Biochemist: The target is a predicted sulfurylase small subunit of molybdopterin cytosine dinucleotide biosynthesis from Bacillota, or possibly one domain of it: MDRLILQRVCELQAKGEPFALITILSTKGSTPRKAGAVMLMERIGRTVGTIGGGCGEAEVKQRALLAMDEQTSCIHRVNMVNDVAAEEGMVCGGSMEVFIQVFAGFPCQ

The starting design is a 66-residue minibinder: MSEEEKKIFLKLFKLIIENPKEAKEFFEKNEDDIEEYLKKYIKDKEIYKVVLKILMDAVEELIKEQ

Predicted structure:
């Protein structure tokens, strides 16, 4: 887990602001990142770290925003039928399973 | 309430930055509580054990980098 992610988590916690931690649990095929990669996502859409970029990461970001609105952690599976493997009709689409862990902010009281 | 369980993760994250060796001890002492929290969201035992392993490996990696 990247030190920058941990530093931001502590800042958000101190402010009582919501965020999500996205962790790769497993991968199949060719993936840009391996299991154990972590990305932090803030409710405003800002991220720290990456789970590999591209359409797969964009899909996970959308799911994470929804998860934060629902205040429910979840597991999400994404197939990365990727931009690189399609160029020769060679489909080396990877997939990954991620845990989206939601940390709701404290209520204002 | 789940507020106390959520605080376990947040305290772990803070300890990892401030004192990774103490974070390891805290994780080991509170592993059962962390597992109970994960079970609320992750029904598959094999999956929440992977999350526990990922957390352990992160703590150990940061200890090695200190």
């Amino acid at each position: 887990m990247d030190r920058l992610i941990l530093q931001r988590v502590c800042e958000l916690q101190a402010k009582g602001e919501p965020f999500a931690l996205i962790t790769i649990l497993s991968t199949k095929g060719s993936t840009p990142r391996k299991a154990g990669a972590v990305m932090l996502m803030e409710r405003i859409g800002r991220t720290v770290g990456t789970i590999g970029g591209g359409c797969g990461e964009a899909e996970v970001k959308q799911r994470a925003l929804l998860a934060m609105d629902e205040q429910t952690s979840c597991i999400h599976r994404v197939n990365m039928v990727n931009d690189v493997a399609a160029e020769e009709g060679m489909v080396c689409g990877g997939s990954m399973e991620v845990f989206i862990q939601v940390f709701a902010g404290f209520p204002c009281q | 309430m789940s507020e106390e369980e959520k605080k376990i993760f947040l305290k772990l994250f803070k300890l990892i930055i401030e004192n990774p060796k103490e974070a390891k001890e805290f994780f080991e002492k509170n592993e059962d509580d962390i597992e109970e929290y994960l079970k609320k969201y992750i029904k598959d035992k094999e999956i929440y054990k992977v999350v526990l392993k990922i957390l352990m490996d992160a703590v150990e990696e940061l200890i090695k980098e200190q």

Where does it sit?

Structural biologist: Across a target helix and the neighbouring strands. From binder helix 1, Phe9, Leu10 and Phe13 gather around target Phe103, while Phe13, Ile16 and Ile17 cover target Leu6. Helices 2 and 3 and the loop between them lie over target Phe99, Leu25 and nearby residues. All structures here are computed, and each edit's effect is inferred from a model's assessment of the interface, not measured.

Biochemist: Each step is compared with the best design so far, the parent. What does Asp33Thr do in binder helix 2?

Structural biologist: It is predicted to be harmful. Asp33 has no steady contact with the target, yet with threonine the binder cannot be placed reliably. The contacts don't explain why.

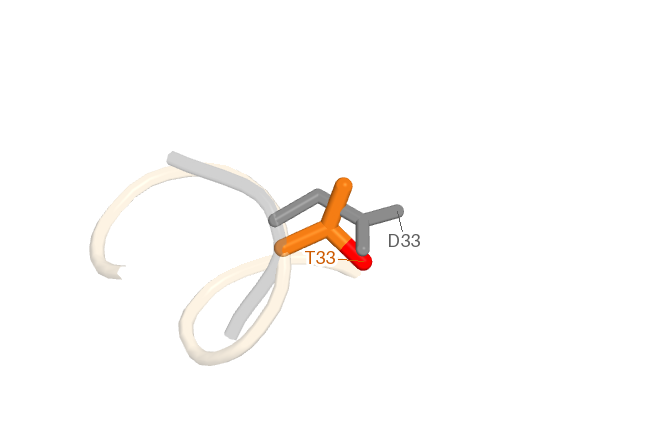
Asp33Thr overlaid on the parent's pose, with the old side chain gray and the new one orange; target residues, blue in other close-ups, are too distant to appear. These views use one predicted model apiece and draw its polar contacts as dashes; some don't hold up in repeat predictions, and the text doesn't count them.

Biochemist: And Glu61Gln, in helix 3?

Structural biologist: That edit is also predicted to be harmful. Glu61 has no regular partner on the target, and its neutral amide counterpart leaves the pose uncertain. No lost contact of Glu61 accounts for that.

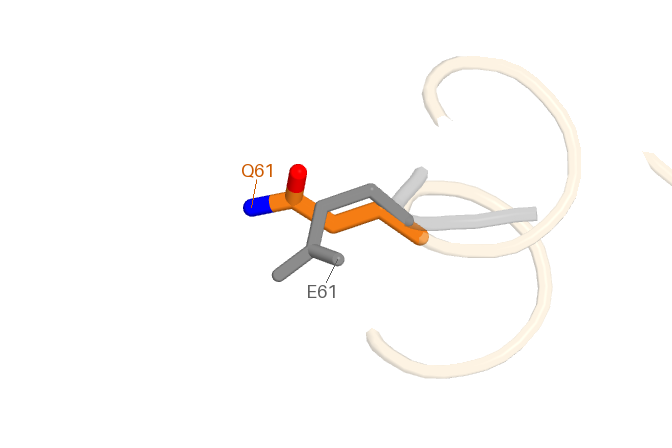
Glu61Gln, with no target residue near enough to draw.

Biochemist: What about Phe13His, in helix 1?

Structural biologist: The prediction is that it's harmful. Phe13 nestles among target Leu6, Val9, Leu21 and Phe103, whereas the histidine variant has no dependable pose. A smaller, more polar ring probably suits this hydrophobic patch poorly.

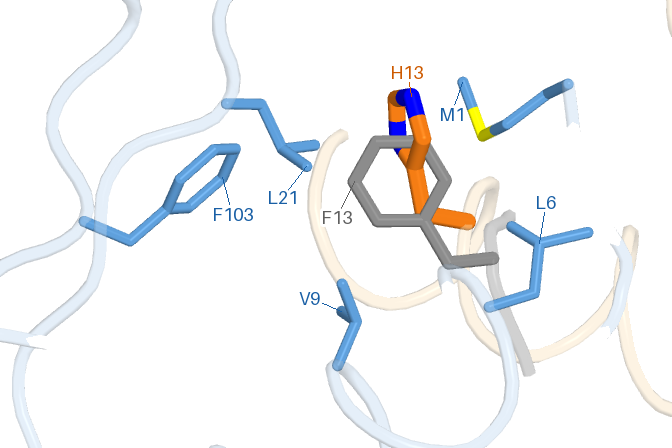
Phe13His overlaid on the parent's pose, with target Met1, Leu6, Val9, Leu21 and Phe103.

Biochemist: How does Ala58Ser fare in helix 3?

Structural biologist: It is predicted to be harmless, with no real gain, so the parent stays. Ala58 only grazes target Met1, and serine hydrogen-bonds to that residue's backbone. Meanwhile, binder Val50 loses contact with target Leu25. An added hydrogen bond need not improve the whole interface.

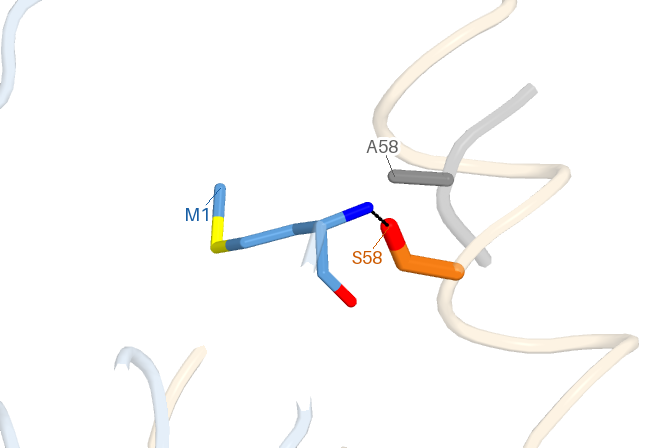
Ala58Ser beside target Met1.

Biochemist: What happens with Leu10Phe, in helix 1?

Structural biologist: This step is predicted to be harmful. Leu10 rests against target Gln13 and Phe103, and with phenylalanine the model cannot settle on a placement. Both side chains are hydrophobic, so the ring's size or shape may be the problem.

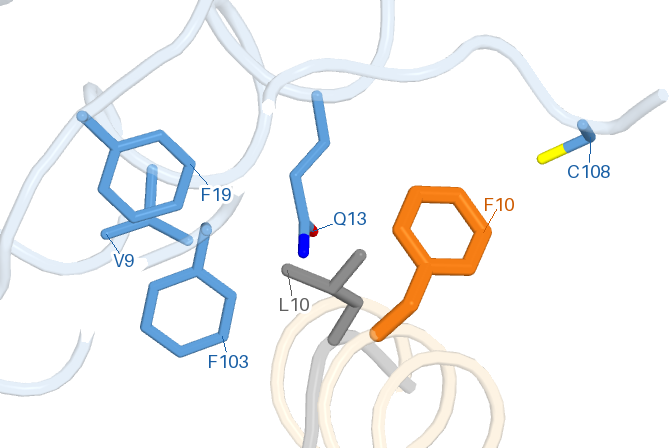
Leu10Phe among target Val9, Gln13, Phe19 and Phe103.

Biochemist: And Val51Lys, in helix 3?

Structural biologist: Harmful, according to the prediction. Val51 lies against target Phe99, and the lysine variant yields no trustworthy arrangement. A long, charged side chain is plausibly hard to accommodate where a compact, nonpolar one meets that ring.

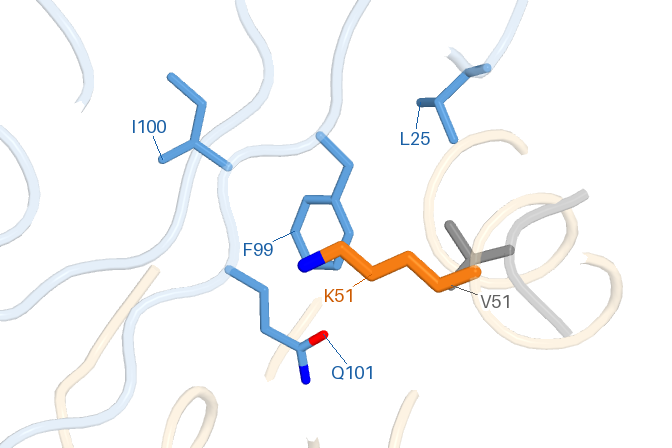
Val51Lys overlaid on the parent's pose, with target Leu25, Phe99, Ile100 and Gln101.

Biochemist: What does Ile16Trp do in helix 1?

Structural biologist: It is predicted to be harmful. Ile16 leans on target Leu6, but with tryptophan the binder's position becomes doubtful. The broad indole ring may fit badly against the target helix.

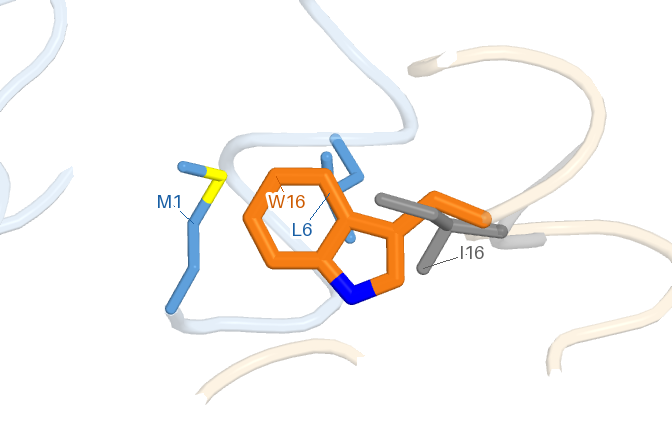
Ile16Trp overlaid on the parent's pose, near target Met1 and Leu6.

Biochemist: How about Leu62Met, in helix 3?

Structural biologist: That is predicted to be very helpful, and the variant becomes the parent. Leu62 merely brushes target Leu6, while methionine lies against target Arg3. Its flexible, unbranched chain may reach the nonpolar stem of that arginine more easily.

Other contacts shift too. Binder Lys6 now touches target Phe103 and hydrogen-bonds to the backbone of target Val102, and binder Ile42 meets target Leu25 as Val50 leaves it. Some of the benefit may therefore come from how the whole binder sits.

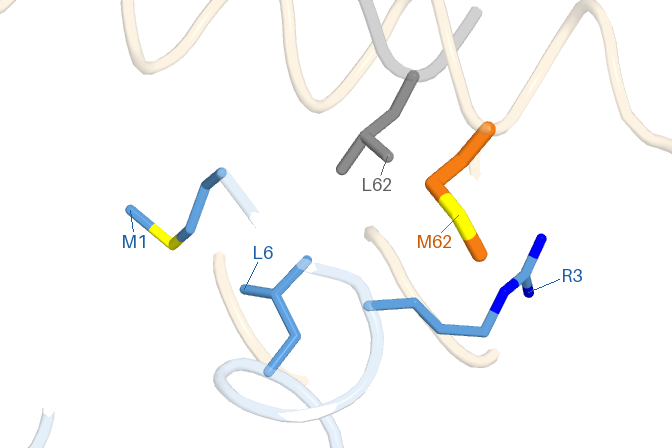
Leu62Met with target Met1, Arg3 and Leu6.

Biochemist: With Met62 in place, what does Tyr41Arg do in helix 2?

Structural biologist: It is predicted to be severely harmful. Tyr41 contacts target Ser73 and Phe99, and the arginine variant finds no convincing pose. Its broad, charged guanidinium group may be a poor match here, though without a pose that is tentative.

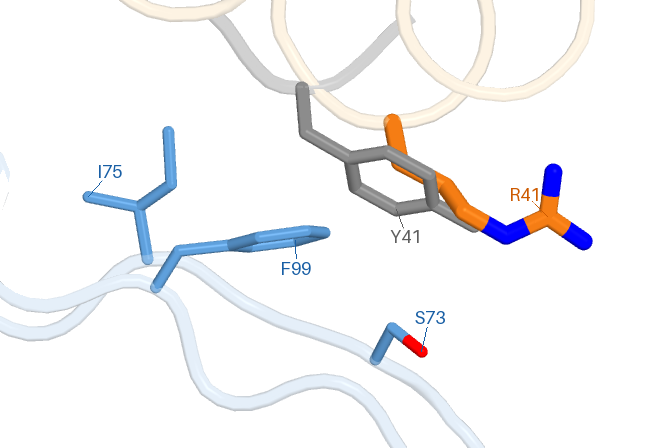
Tyr41Arg near target Ser73, Ile75 and Phe99.

Biochemist: And Lys6Gln, in helix 1?

Structural biologist: This edit is predicted to be helpful and is carried forward with Met62. Glutamine keeps lysine's contact with target Phe103, but the backbone hydrogen bond moves from target Val102 to Ala104. The binder's own Met1 also reaches target Phe103, while binder Glu65 loses a salt bridge to target Arg3. An uncharged side chain may simply be more comfortable beside Phe103.

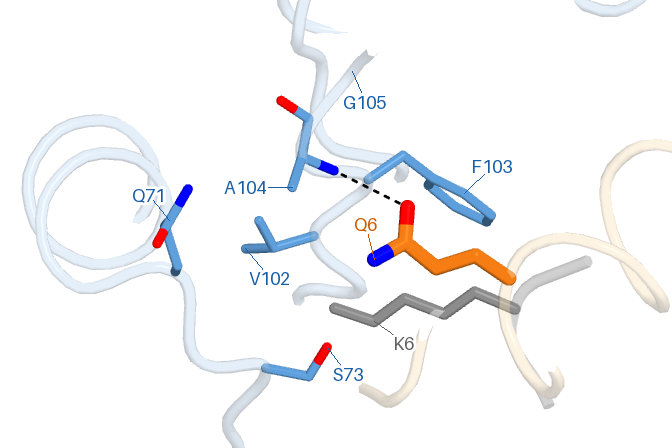
Lys6Gln with target residues including Val102, Phe103 and Ala104.

Biochemist: What about Gln6Val at that same position?

Structural biologist: It is predicted to be harmless but no better, so Gln6 stays. Valine still touches target Phe103, without the hydrogen bond to Ala104. Binder Met1 leaves that ring, binder Tyr37 gains a hydrogen bond to target Gln101, and binder Glu65 pairs with target Arg3 again. The bond to Ala104 seems dispensable, or else these gains offset its loss.

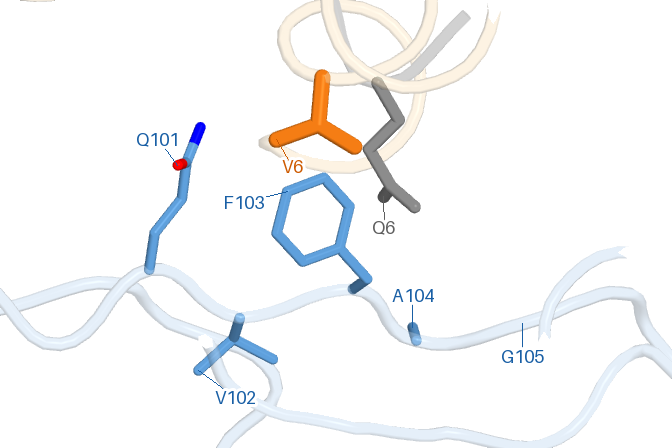
Gln6Val alongside target Gln101 through Gly105.

Biochemist: How does Tyr41Lys turn out, in helix 2?

Structural biologist: Harmless in the prediction, roughly level with the parent, and not kept. Lysine holds on to target Phe99 but not Ser73. The Glu65 salt bridge returns, while binder Ile17 and Tyr37 lose their packing against target Gln7 and Gln101, respectively.

Lysine's methylene chain may partly stand in for the ring. Positive charge alone therefore seems unlikely to explain the arginine result, although the two edits have different parents.

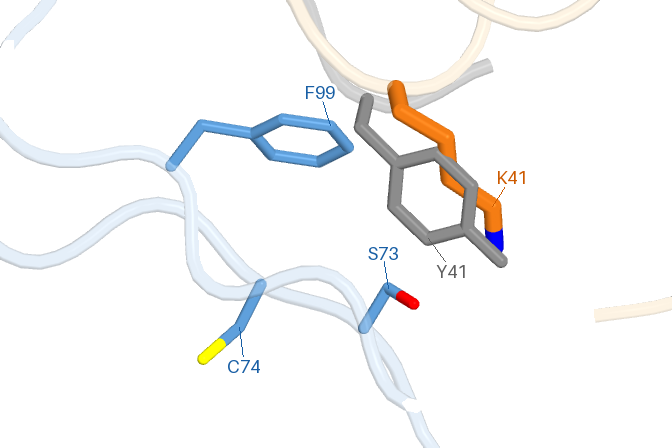
Tyr41Lys near target Ser73, Cys74 and Phe99.

Biochemist: And Ile16Phe, in helix 1?

Structural biologist: It is predicted to be harmful. Phenylalanine contacts target Leu6 as isoleucine does, and binder Met62 joins it there, but binder Ile42 comes off target Leu25. Taken with the tryptophan result, this suggests that an aromatic ring here disturbs the binder's seating.

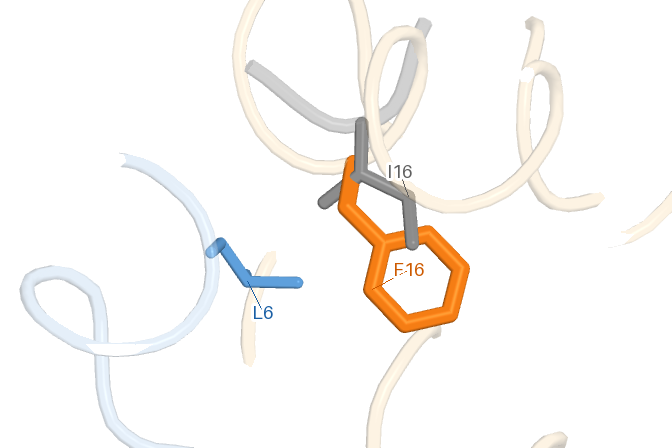
Ile16Phe beside target Leu6.

Biochemist: What does Ala58Val do in helix 3?

Structural biologist: The model predicts a harmful effect. Valine makes fuller contact with target Met1 than alanine's glancing touch, but binder Ile42 again loses target Leu25. Since serine is tolerated, this position may need a small side chain, with branched valine nudging the helix aside.

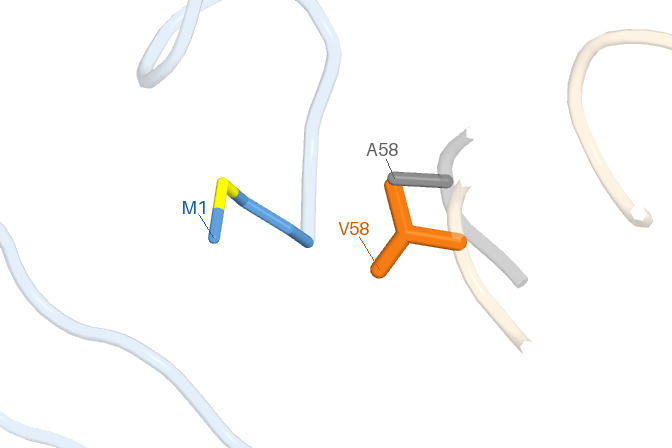
Ala58Val beside target Met1.

Biochemist: What about Ile47Lys, also in helix 3?

Structural biologist: It is predicted to be helpful by a large margin, and joins Gln6 and Met62 in the parent. Ile47 touches target Leu25. Lysine preserves that contact, and also lies along target Glu97 and forms a salt bridge with it. It probably suits this boundary because its hydrocarbon stem covers the leucine while its charged tip meets the acid.

Elsewhere, binder Glu65 regains target Arg3, while binder Met1 and Tyr37 lose contact with target Phe103 and Phe99, respectively.

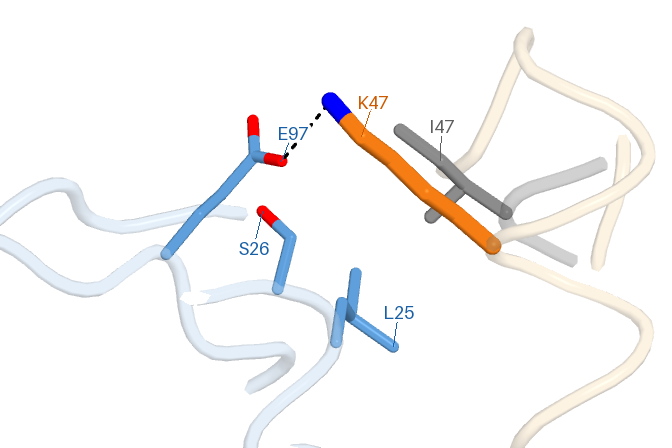
Ile47Lys with target Leu25, Ser26 and Glu97.

Biochemist: How does Asp33Thr, in helix 2, fare on this parent?

Structural biologist: Here it is predicted to be harmless, with no advantage, so Asp33 remains. Neither side chain engages the target consistently, though the Glu65 salt bridge disappears. The same edit hurts the starting design, so perhaps the improved interface tolerates more.

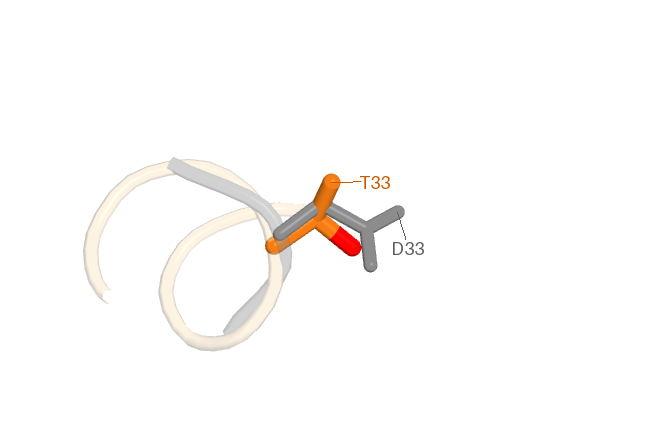
Asp33Thr, with no target residue within drawing range.

Biochemist: And Ile17Val, in helix 1?

Structural biologist: That is predicted to be harmless, making little difference, and isoleucine stays. Valine keeps the contact with target Leu6 and exchanges target Gln7 for Cys10. Either branched aliphatic residue seems able to cover this part of the target helix.

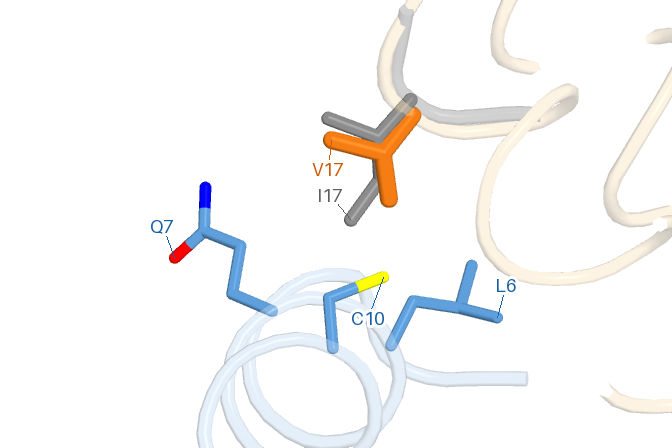
Ile17Val with target Leu6, Gln7 and Cys10.

Biochemist: What happens with Ile54Met, in helix 3?

Structural biologist: The swap is predicted to be harmless, about even with the parent, and is not adopted. Ile54 meets target Met1, Gly36 and Val38, and methionine retains Met1 and Val38. This spot appears to accept different hydrophobic shapes.

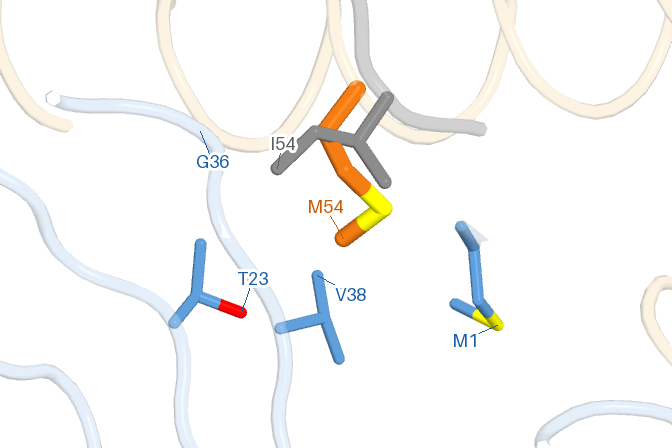
Ile54Met among target Met1, Thr23, Gly36 and Val38.

Biochemist: Which design comes out best overall?

Structural biologist: The one carrying Lys6Gln, Ile47Lys and Leu62Met: MSEEEQKIFLKLFKLIIENPKEAKEFFEKNEDDIEEYLKKYIKDKEKYKVVLKILMDAVEEMIKEQ

It is predicted to be far better than the start, and its interface is modelled with confidence, though whether it really binds is unknown.

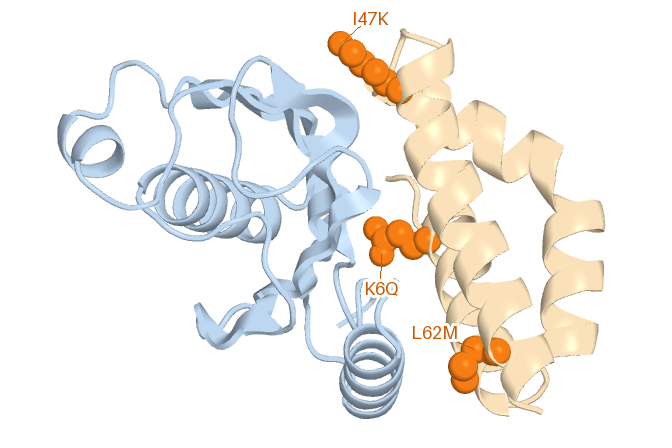
The whole final complex, with the target pale blue, the binder pale orange, and the side chains from Lys6Gln, Ile47Lys and Leu62Met as orange spheres.

Biochemist: So what does this target want from a binder?

Structural biologist: The predictions favor a closely fitted hydrophobic centre. Binder Phe9, Leu10 and Phe13 surround target Phe103, aliphatic residues at 16 and 17 cover target Leu6, and binder Leu38, Tyr41 and Ile42 cover target Phe99.

Around that centre, they favor methionine at binder position 62 against target Arg3, lysine at 47 spanning target Leu25 and Glu97, and uncharged glutamine or valine at 6 beside target Phe103. There is latitude for valine at 17, lysine at 41, methionine at 54 and serine at 58.

They disfavor aromatic rings at binder positions 10 and 16, histidine at 13, arginine at 41, lysine at 51 and valine at 58. They also suggest care with binder Asp33 and Glu61, where edits can hurt even without steady target contacts.